Biochemist: The target is the toxin RelG from Cyanobacteriota, possibly just one domain of it. Its sequence is MDYSIKISKSVQKQIDNLPNPIKSRILEKIKDLSIEPRPSGVVELKNSDYEYRLPVGDYRVRYEIDDPKQAILILQCKHRKDVYR

Our starting antibody Fv is VH: QVQLVQSGAEVKKPGSSVKVSCKASGGSFIIYGYSWVRQAPGQGLEWMGGIYLLLDVTNYAQKFQGRVTITADESTSTAYMELSSLRSEDTAVYYCARHNLYFDSKKDKGSYGMEIWGQGTTVTVSS VL: QSALTQPASVSASPGQSITISCTGTSSDIGGYNGVSWYQQHPGKAPKLLIFDVSKRASGVSHRFSGSKSGNTASLTISGLQAEDEADYYCASYTEEVRFVFGTGTKVTVL

The predicted pose of the binder on its target:
């Protein structure tokens, strides 16, 4: 049972600017979310059961899950240093 | 600075096949959709099909179902369109185009358009 | 899947406004907000003007505007200029990676 994956405009820009090889790893992990939306190592955010942060090396992928629609929206992909800015 | 560069012009005999390539430079290949659009001499634009690797989606216009195959190679950032059983009516310019596919969660809807186009590939089918 | 219907041609003098219609069904234009418009000069690839019914692509003049009512989308070109003489196509996005084009409209600047 596969979830659809949707990417925000800002994430398209963020991914376009990633260096290889981290870009390839991040894209692979994003594709894997379609099969397993809550992989091991993911961090649930806020008071909500639907926003998560997935670590990939020094980067963090923030996304939300809509289980009724079986959809995942990728909201952010940043280096973890940029979280403290 | 994103460019789509297509393979060169082809001359084919009826009954044969043609495979046109579309290499994307710049951007991240799998997060965009790619369409193939053709235009016969003096005619309008005709959508043939498209591919979006992130979602494993490939769709074809009904008219071309069974004759067209659209594939992509992530490692070379190249999309392909193969049209089989060629006839003279398939003489046309074949374009690839990249869709901007993004979602605005606040409005619960997508945003779509074929923003980047290749230069076109002329395919001539002659007896 | 039928092409969207456009008028074959439209003409007007410089400085005037024209409107190009694009008529589909409830299964495409009527049911989705993925309408886009393309300009094509002879021998050139198409250029995106409008997407999502009314949003202008980057660098596109504010003289181009788009709208939709029911099953009909419209492109308006105000302040017509000689360089606007071209073919214009609408397209409708109906589901993931699926488009249908209109029949095309030749715009002539008199």
């Amino acid at each position: 049972m596969d979830y659809s994956i949707k990417i925000s405009k800002s994430v398209q820009k963020q991914i376009d600017n990633l260096p290889n090889p981290i870009k390839s790893r991040i894209l692979e992990k994003i594709k894997d979310l379609s099969i397993e939306p809550r992989p091991s190592g993911v961090v649930e955010l806020k008071n909500s059961d639907y926003e998560y942060r997935l670590p990939v090396g020094d980067y963090r992928v923030r996304y939300e899950i809509d289980d009724p629609k079986q959809a995942i929206l990728i909201l952010q992909c940043k280096h973890r240093k940029d979280v403290y800015r | 600075q994103v460019q789509l560069v297509q393979s060169g012009a082809e001359v084919k005999k009826p009954g044969s096949s043609v495979k046109v390539s579309c290499k994307a430079s710049g951007g991240s290949f799998i997060i965009y959709g790619y369409s193939w659009v053709r235009q016969a001499p003096g005619q309008g634009l005709e959508w043939m099909g498209g591919i979006y690797l992130l979602l494993d989606v490939t769709n074809y216009a009904q008219k071309f179902q069974g004759r067209v195959t659209i594939t992509a190679d992530e490692s070379t950032s190249t999309a392909y369109m193969e049209l089989s059983s060629l006839r003279s009516e398939d003489t046309a310019v074949y374009y690839c185009a990249r869709h901007n596919l993004y979602f605005d969660s606040k409005k619960d809807k997508g945003s779509y358009g074929m923003e980047i186009w290749g230069q076109g590939t002329t395919v001539t089918v002659s007896s | 899947q039928s092409a969207l219907t456009q008028p074959a041609s439209v003409s007007a003098s410089p400085g005037q406004s024209i409107t190009i219609s694009c008529t589909g069904t409830s299964s495409d234009i009527g049911g989705y907000n993925g309408v886009s418009w393309y300009q094509q000069h002879p021998g050139k690839a198409p250029k995106l003007l409008i997407f999502d019914v009314s949003k202008r692509a980057s660098g596109v003049s504010h003289r181009f505007s788009g709208s939709k009512s029911g099953n009909t989308a419209s492109l308006t070109i105000s302040g017509l200029q000689a360089e606007d003489e071209a073919d214009y196509y609408c397209a409708s996005y109906t589901e993931e990676v699926r488009f249908v084009f209109g029949t095309g409209t030749k715009v002539t600047v008199l």

Where is the site?

Structural biologist: It spans helices, including target Q12, I15, D16 and L27, and strands, including I5, K6, I7 and L73. Numbering runs sequentially along each chain. Every structure and binding outcome here is computed, not measured.

Biochemist: What does heavy-chain S28T+Y32R do in the first trial?

Structural biologist: Predicted binding is much stronger, making this the current lead. In CDR-H1, T28 keeps serine's hydrogen bonds to target D16 and K23 and adds packing on I15. R32 lies against target Q12 as tyrosine did, but turns a hydrogen bond with D16 into a salt bridge. Either mutation could contribute.

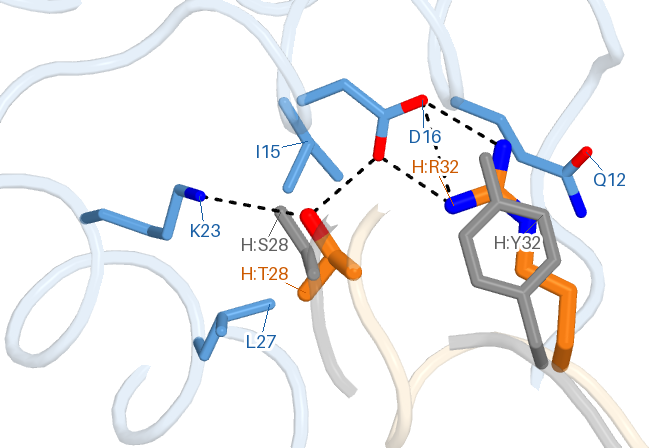
Heavy-chain S28T+Y32R, with old side chains gray, new ones orange, and target Q12, I15, D16 and K23 blue. Here and below, any dashes link polar atoms that lie close in one sampled model; the text counts only contacts that most of the models share.

Biochemist: And heavy-chain L54G, in CDR-H2?

Structural biologist: Computed binding goes down sharply. Leucine rested against target K31, while the variant has no reliable placement. Glycine probably costs both nonpolar surface and loop rigidity.

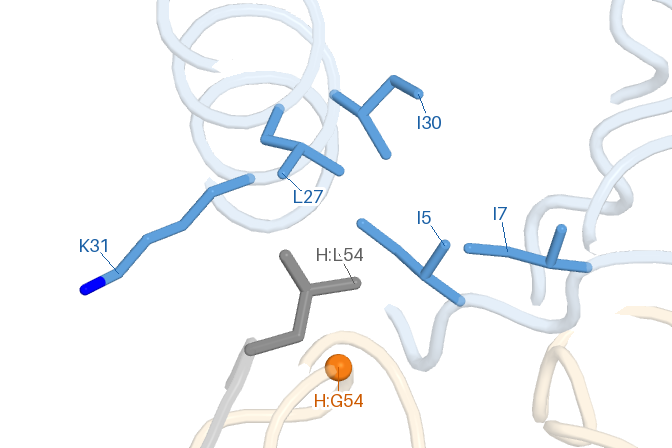
Heavy-chain L54G, overlaid on the earlier pose, near target I5, I7 and K31.

Biochemist: What about heavy-chain Y102R, in CDR-H3?

Structural biologist: It is expected to reduce affinity greatly. Tyrosine packed against target S8 and K9; with arginine, the binding pose is uncertain. A positive charge beside that lysine may be repelled.

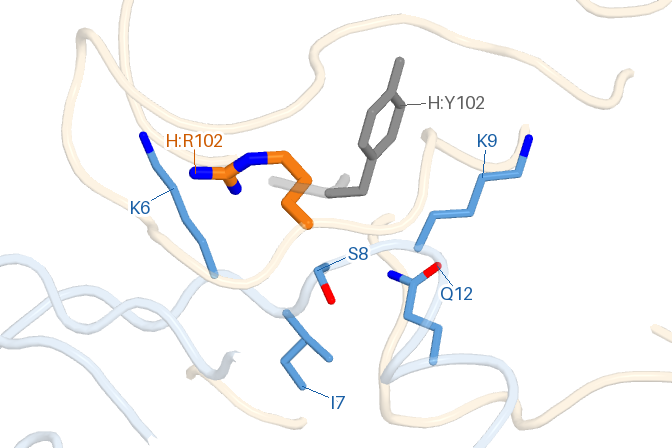
Heavy-chain Y102R, overlaid on the earlier pose, near target S8 and K9.

Biochemist: How does heavy-chain I31V+F103M fare?

Structural biologist: Predicted binding is weaker. I31 touched target I7, Q12 and I15, but the shorter valine reaches only I7. Methionine at 103 keeps target L73 and trades S8 for K6. Heavy-chain L101 also loses its backbone hydrogen bond to target Q12. Thinner packing could explain the drop, though the mutations aren't separated.

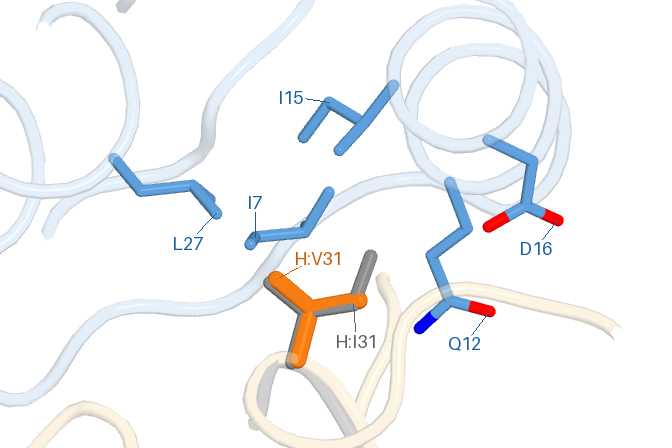
Heavy-chain I31V beside target I7, Q12 and I15.

Biochemist: And heavy-chain R32Y+F103Y?

Structural biologist: Computed binding goes down. Position 32 reverts from a salt bridge with target D16 to a hydrogen bond. Y103 keeps target L73, swaps S8 for K6 and makes a backbone hydrogen bond with I7. I suspect the lost charge pair, but this pairing can't establish that.

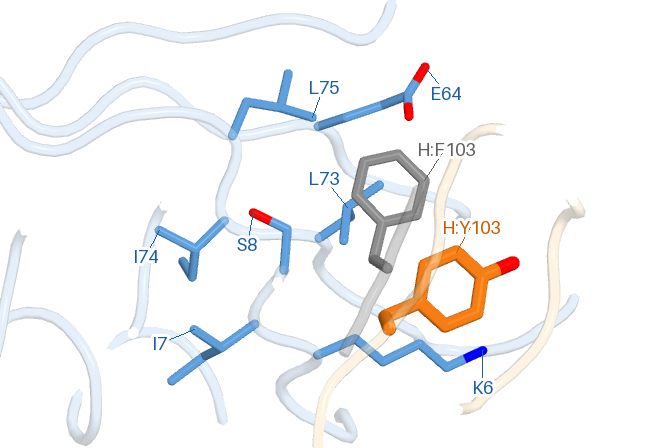
Heavy-chain F103Y beside target K6, I7 and L73.

Biochemist: What happens with heavy-chain Y102N?

Structural biologist: Predicted binding is weaker. Asparagine only grazes target K9, where tyrosine covered S8 and K9. Elsewhere, heavy-chain R32 gains a hydrogen bond to target Q12, and heavy-chain L54 shifts from target K31 to I5. Since a neutral replacement also suffers, the ring's packing seems to matter.

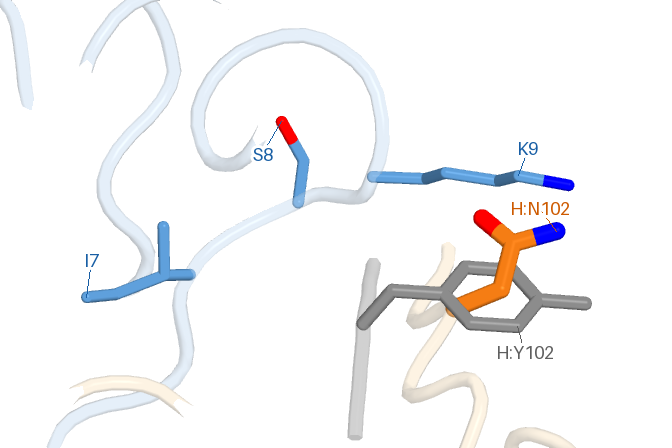
Heavy-chain Y102N beside target S8 and K9.

Biochemist: And heavy-chain F103V?

Structural biologist: Computed binding is essentially unchanged, so the current lead stays. Valine keeps target L73 and contacts K6 instead of S8. This ring appears dispensable.

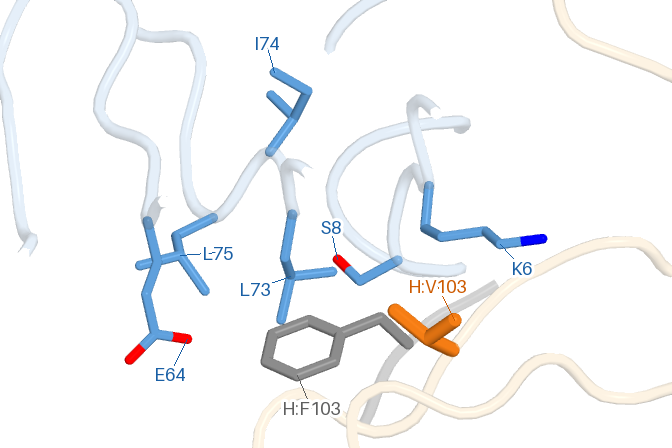
Heavy-chain F103V beside target K6, S8 and L73.

Biochemist: What of heavy-chain Y102K?

Structural biologist: Predicted binding is far weaker. No dependable pose emerges to replace tyrosine's fit against target S8 and K9. As with arginine, losing the ring while adding positive charge near K9 is a plausible cause.

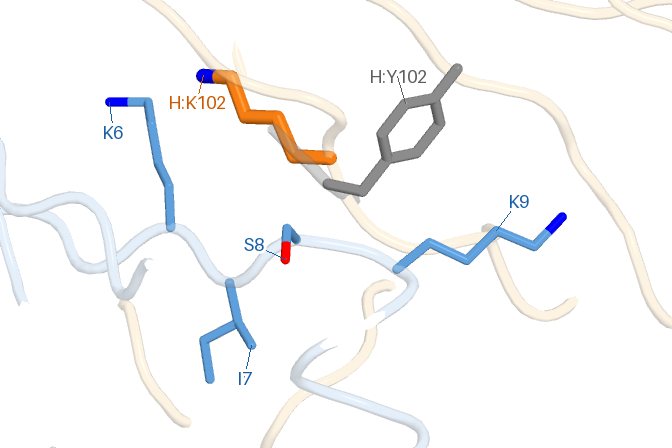
Heavy-chain Y102K near target S8 and K9.

Biochemist: How about heavy-chain T28S?

Structural biologist: This reversal is expected to reduce affinity. Serine keeps the hydrogen bonds to target D16 but loses the one to K23, along with the I15 packing. That isolates a benefit from threonine, whose methyl group probably supplies nonpolar contact and orients the hydroxyl.

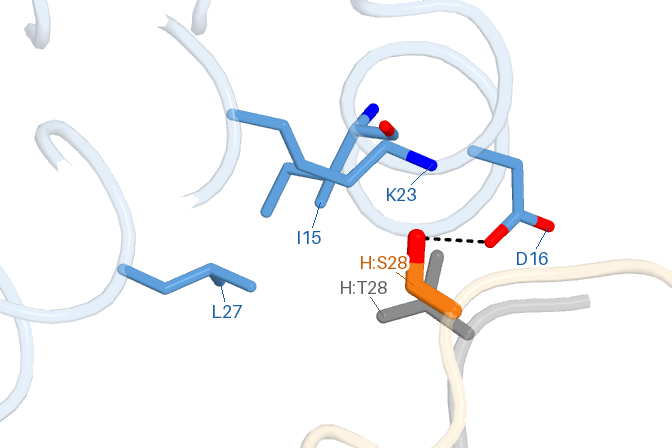
Heavy-chain T28S beside target I15, D16 and K23.

Biochemist: And heavy-chain R32E+Y112S?

Structural biologist: Computed binding goes down steeply. R32 paired with target D16, while Y112 in CDR-H3 only brushed target K6. The variant can't be placed with confidence. Glutamate facing aspartate would likely repel, though losing the tyrosine may matter too.

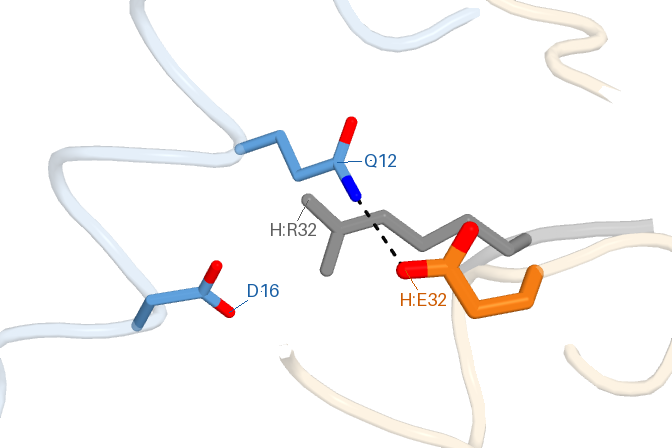
Heavy-chain R32E near target Q12 and D16.

Biochemist: What does heavy-chain I31Y+Y102T do?

Structural biologist: Predicted binding is much weaker, and the pose is unresolved. Tyrosine may crowd isoleucine's niche among target I7, Q12 and I15, while threonine may be too small to cover target S8 and K9. Either could be responsible.

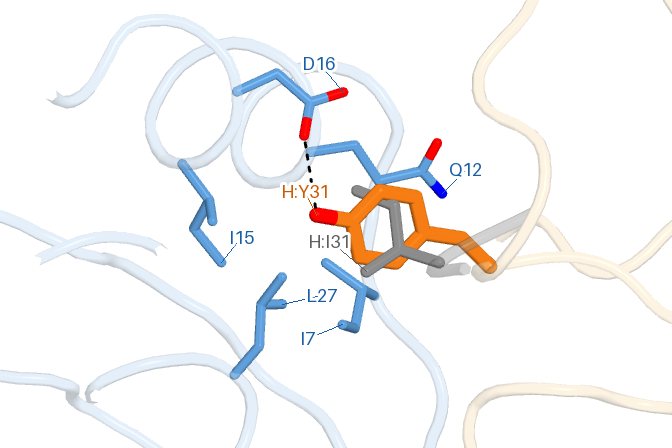
Heavy-chain I31Y near target I7, Q12 and I15.

Biochemist: And heavy-chain F103G?

Structural biologist: Computed binding holds about level, and the current lead keeps phenylalanine. Packing on target S8 and L73 disappears, while a backbone hydrogen bond to I7 appears. That bond needs no side chain and may compensate.

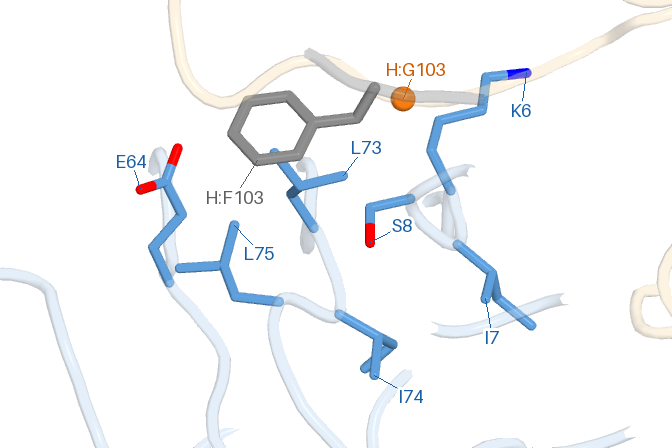
Heavy-chain F103G beside target I7, S8 and L73.

Biochemist: What about heavy-chain L55I, in CDR-H2?

Structural biologist: It is expected to enhance affinity, and joins the current lead. Both residues pack on target S4 and I5, so the local contacts don't explain it. Elsewhere, heavy-chain T28 gains packing on target K23, and heavy-chain L54 on target I5 and I30. Isoleucine's branching near the backbone may seat the loop better.

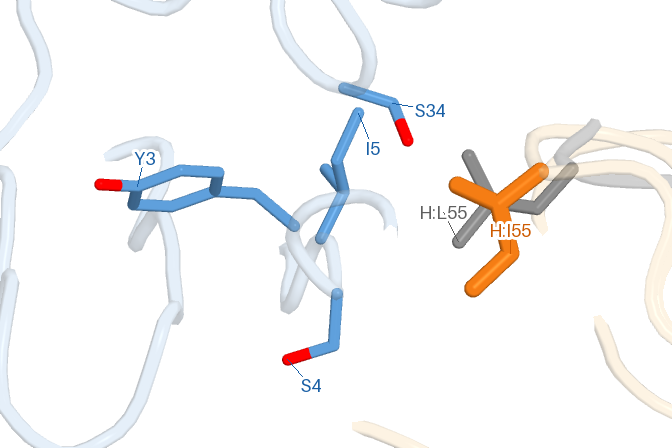
Heavy-chain L55I beside target S4 and I5.

Biochemist: And heavy-chain R32L+Y52D?

Structural biologist: Predicted binding is far weaker, with no trustworthy pose. R32 hydrogen-bonded to target Q12 and formed the D16 salt bridge, neither possible for leucine's side chain. Y52 in CDR-H2 hydrogen-bonded to the backbone of target I5, which the shorter aspartate may not reach. Their effects can't be separated.

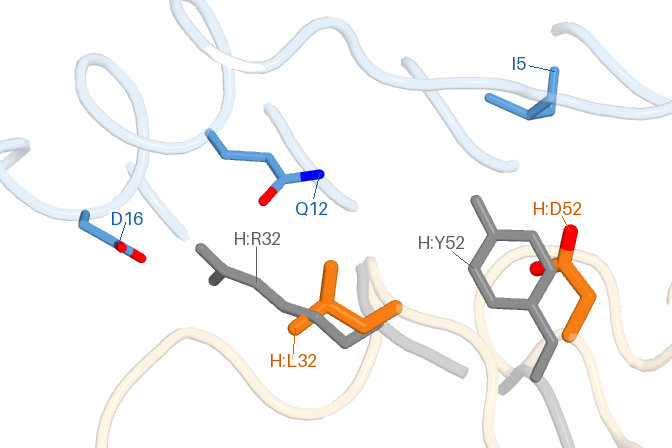
Heavy-chain R32L+Y52D near target I5, Q12 and D16.

Biochemist: How does heavy-chain L53P+K109H fare?

Structural biologist: Computed binding goes up, and both mutations enter the current lead. In CDR-H2, L53 only skimmed target K31, and proline makes no lasting contact. In CDR-H3, H109 gives up lysine's salt bridge with target E64, keeps L73 and adds packing on D66 and K69. Heavy-chain L54 loses target I30. Proline may stiffen its loop, or histidine may fit better; neither is isolated.

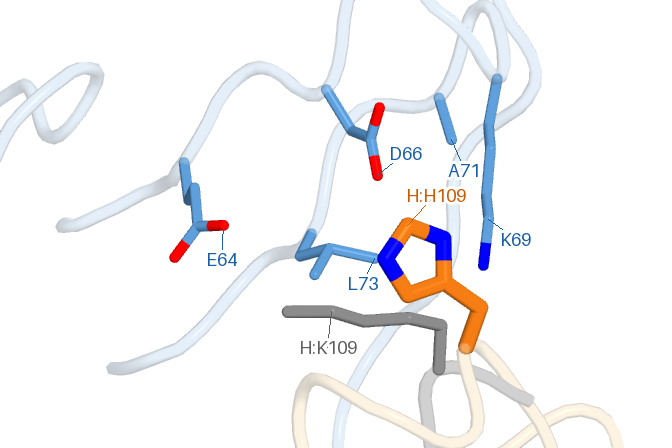
Heavy-chain K109H beside target E64, D66, K69 and L73.

Biochemist: And heavy-chain L54Q+L101Y?

Structural biologist: This pair is expected to reduce affinity greatly, and leaves the pose in doubt. L54 packed on target I5, a nonpolar partner less suited to glutamine. L101 in CDR-H3 bonded to target Q12 through its backbone, which a bulky tyrosine might displace. Both explanations are tentative.

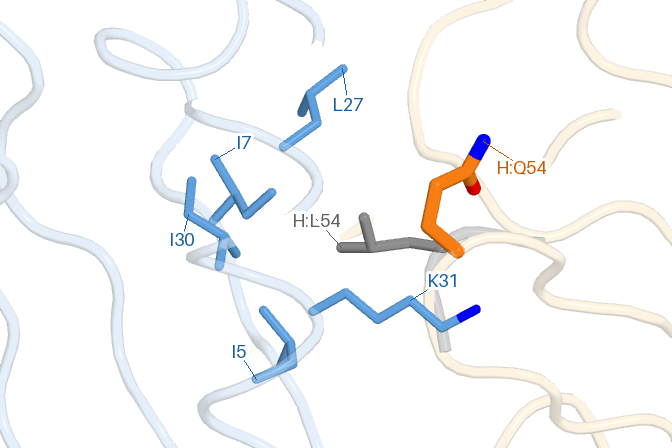
Heavy-chain L54Q, overlaid on the earlier pose, near target I5, I7 and K31.

Biochemist: Which design is best overall?

Structural biologist: The one carrying heavy-chain S28T+Y32R+L53P+L55I+K109H. Its predicted binding is much stronger than the start's, with a confidently modelled interface. Its sequence is VH: QVQLVQSGAEVKKPGSSVKVSCKASGGTFIIRGYSWVRQAPGQGLEWMGGIYPLIDVTNYAQKFQGRVTITADESTSTAYMELSSLRSEDTAVYYCARHNLYFDSKKDHGSYGMEIWGQGTTVTVSS VL: QSALTQPASVSASPGQSITISCTGTSSDIGGYNGVSWYQQHPGKAPKLLIFDVSKRASGVSHRFSGSKSGNTASLTISGLQAEDEADYYCASYTEEVRFVFGTGTKVTVL

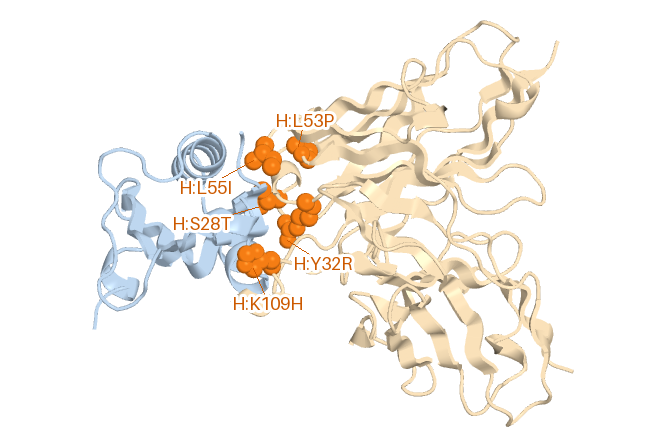
The final complex, with target pale blue, binder pale orange and side chains differing from the start as orange spheres.

Biochemist: So what does this target want?

Structural biologist: The predictions favor a heavy-chain CDR-H1 combining polar bonds with close packing: threonine at 28 against target I15, D16 and K23, isoleucine at 31 against I7, Q12 and I15, and arginine at 32 opposite D16. Heavy-chain 54 and 55 suit leucine and isoleucine over target I5, whose backbone bonds to heavy-chain Y52. Heavy-chain 102 prefers tyrosine against target K9, whereas 103 tolerates much smaller residues. Heavy-chain P53 and H109 are favored as a pair.

Salt bridges complete the modelled interface, though no trial mutates these partners: heavy-chain D56 with target K31, heavy-chain K106 with target E51 and E64, and light-chain E96 with target K6.

In the heavy chain, the predictions argue against glycine at 54, serine at 28, and positive or small polar residues at 102. Less certainly, since those mutations came in pairs, they discourage resizing 31, removing the positive charge at 32 or making 54 polar.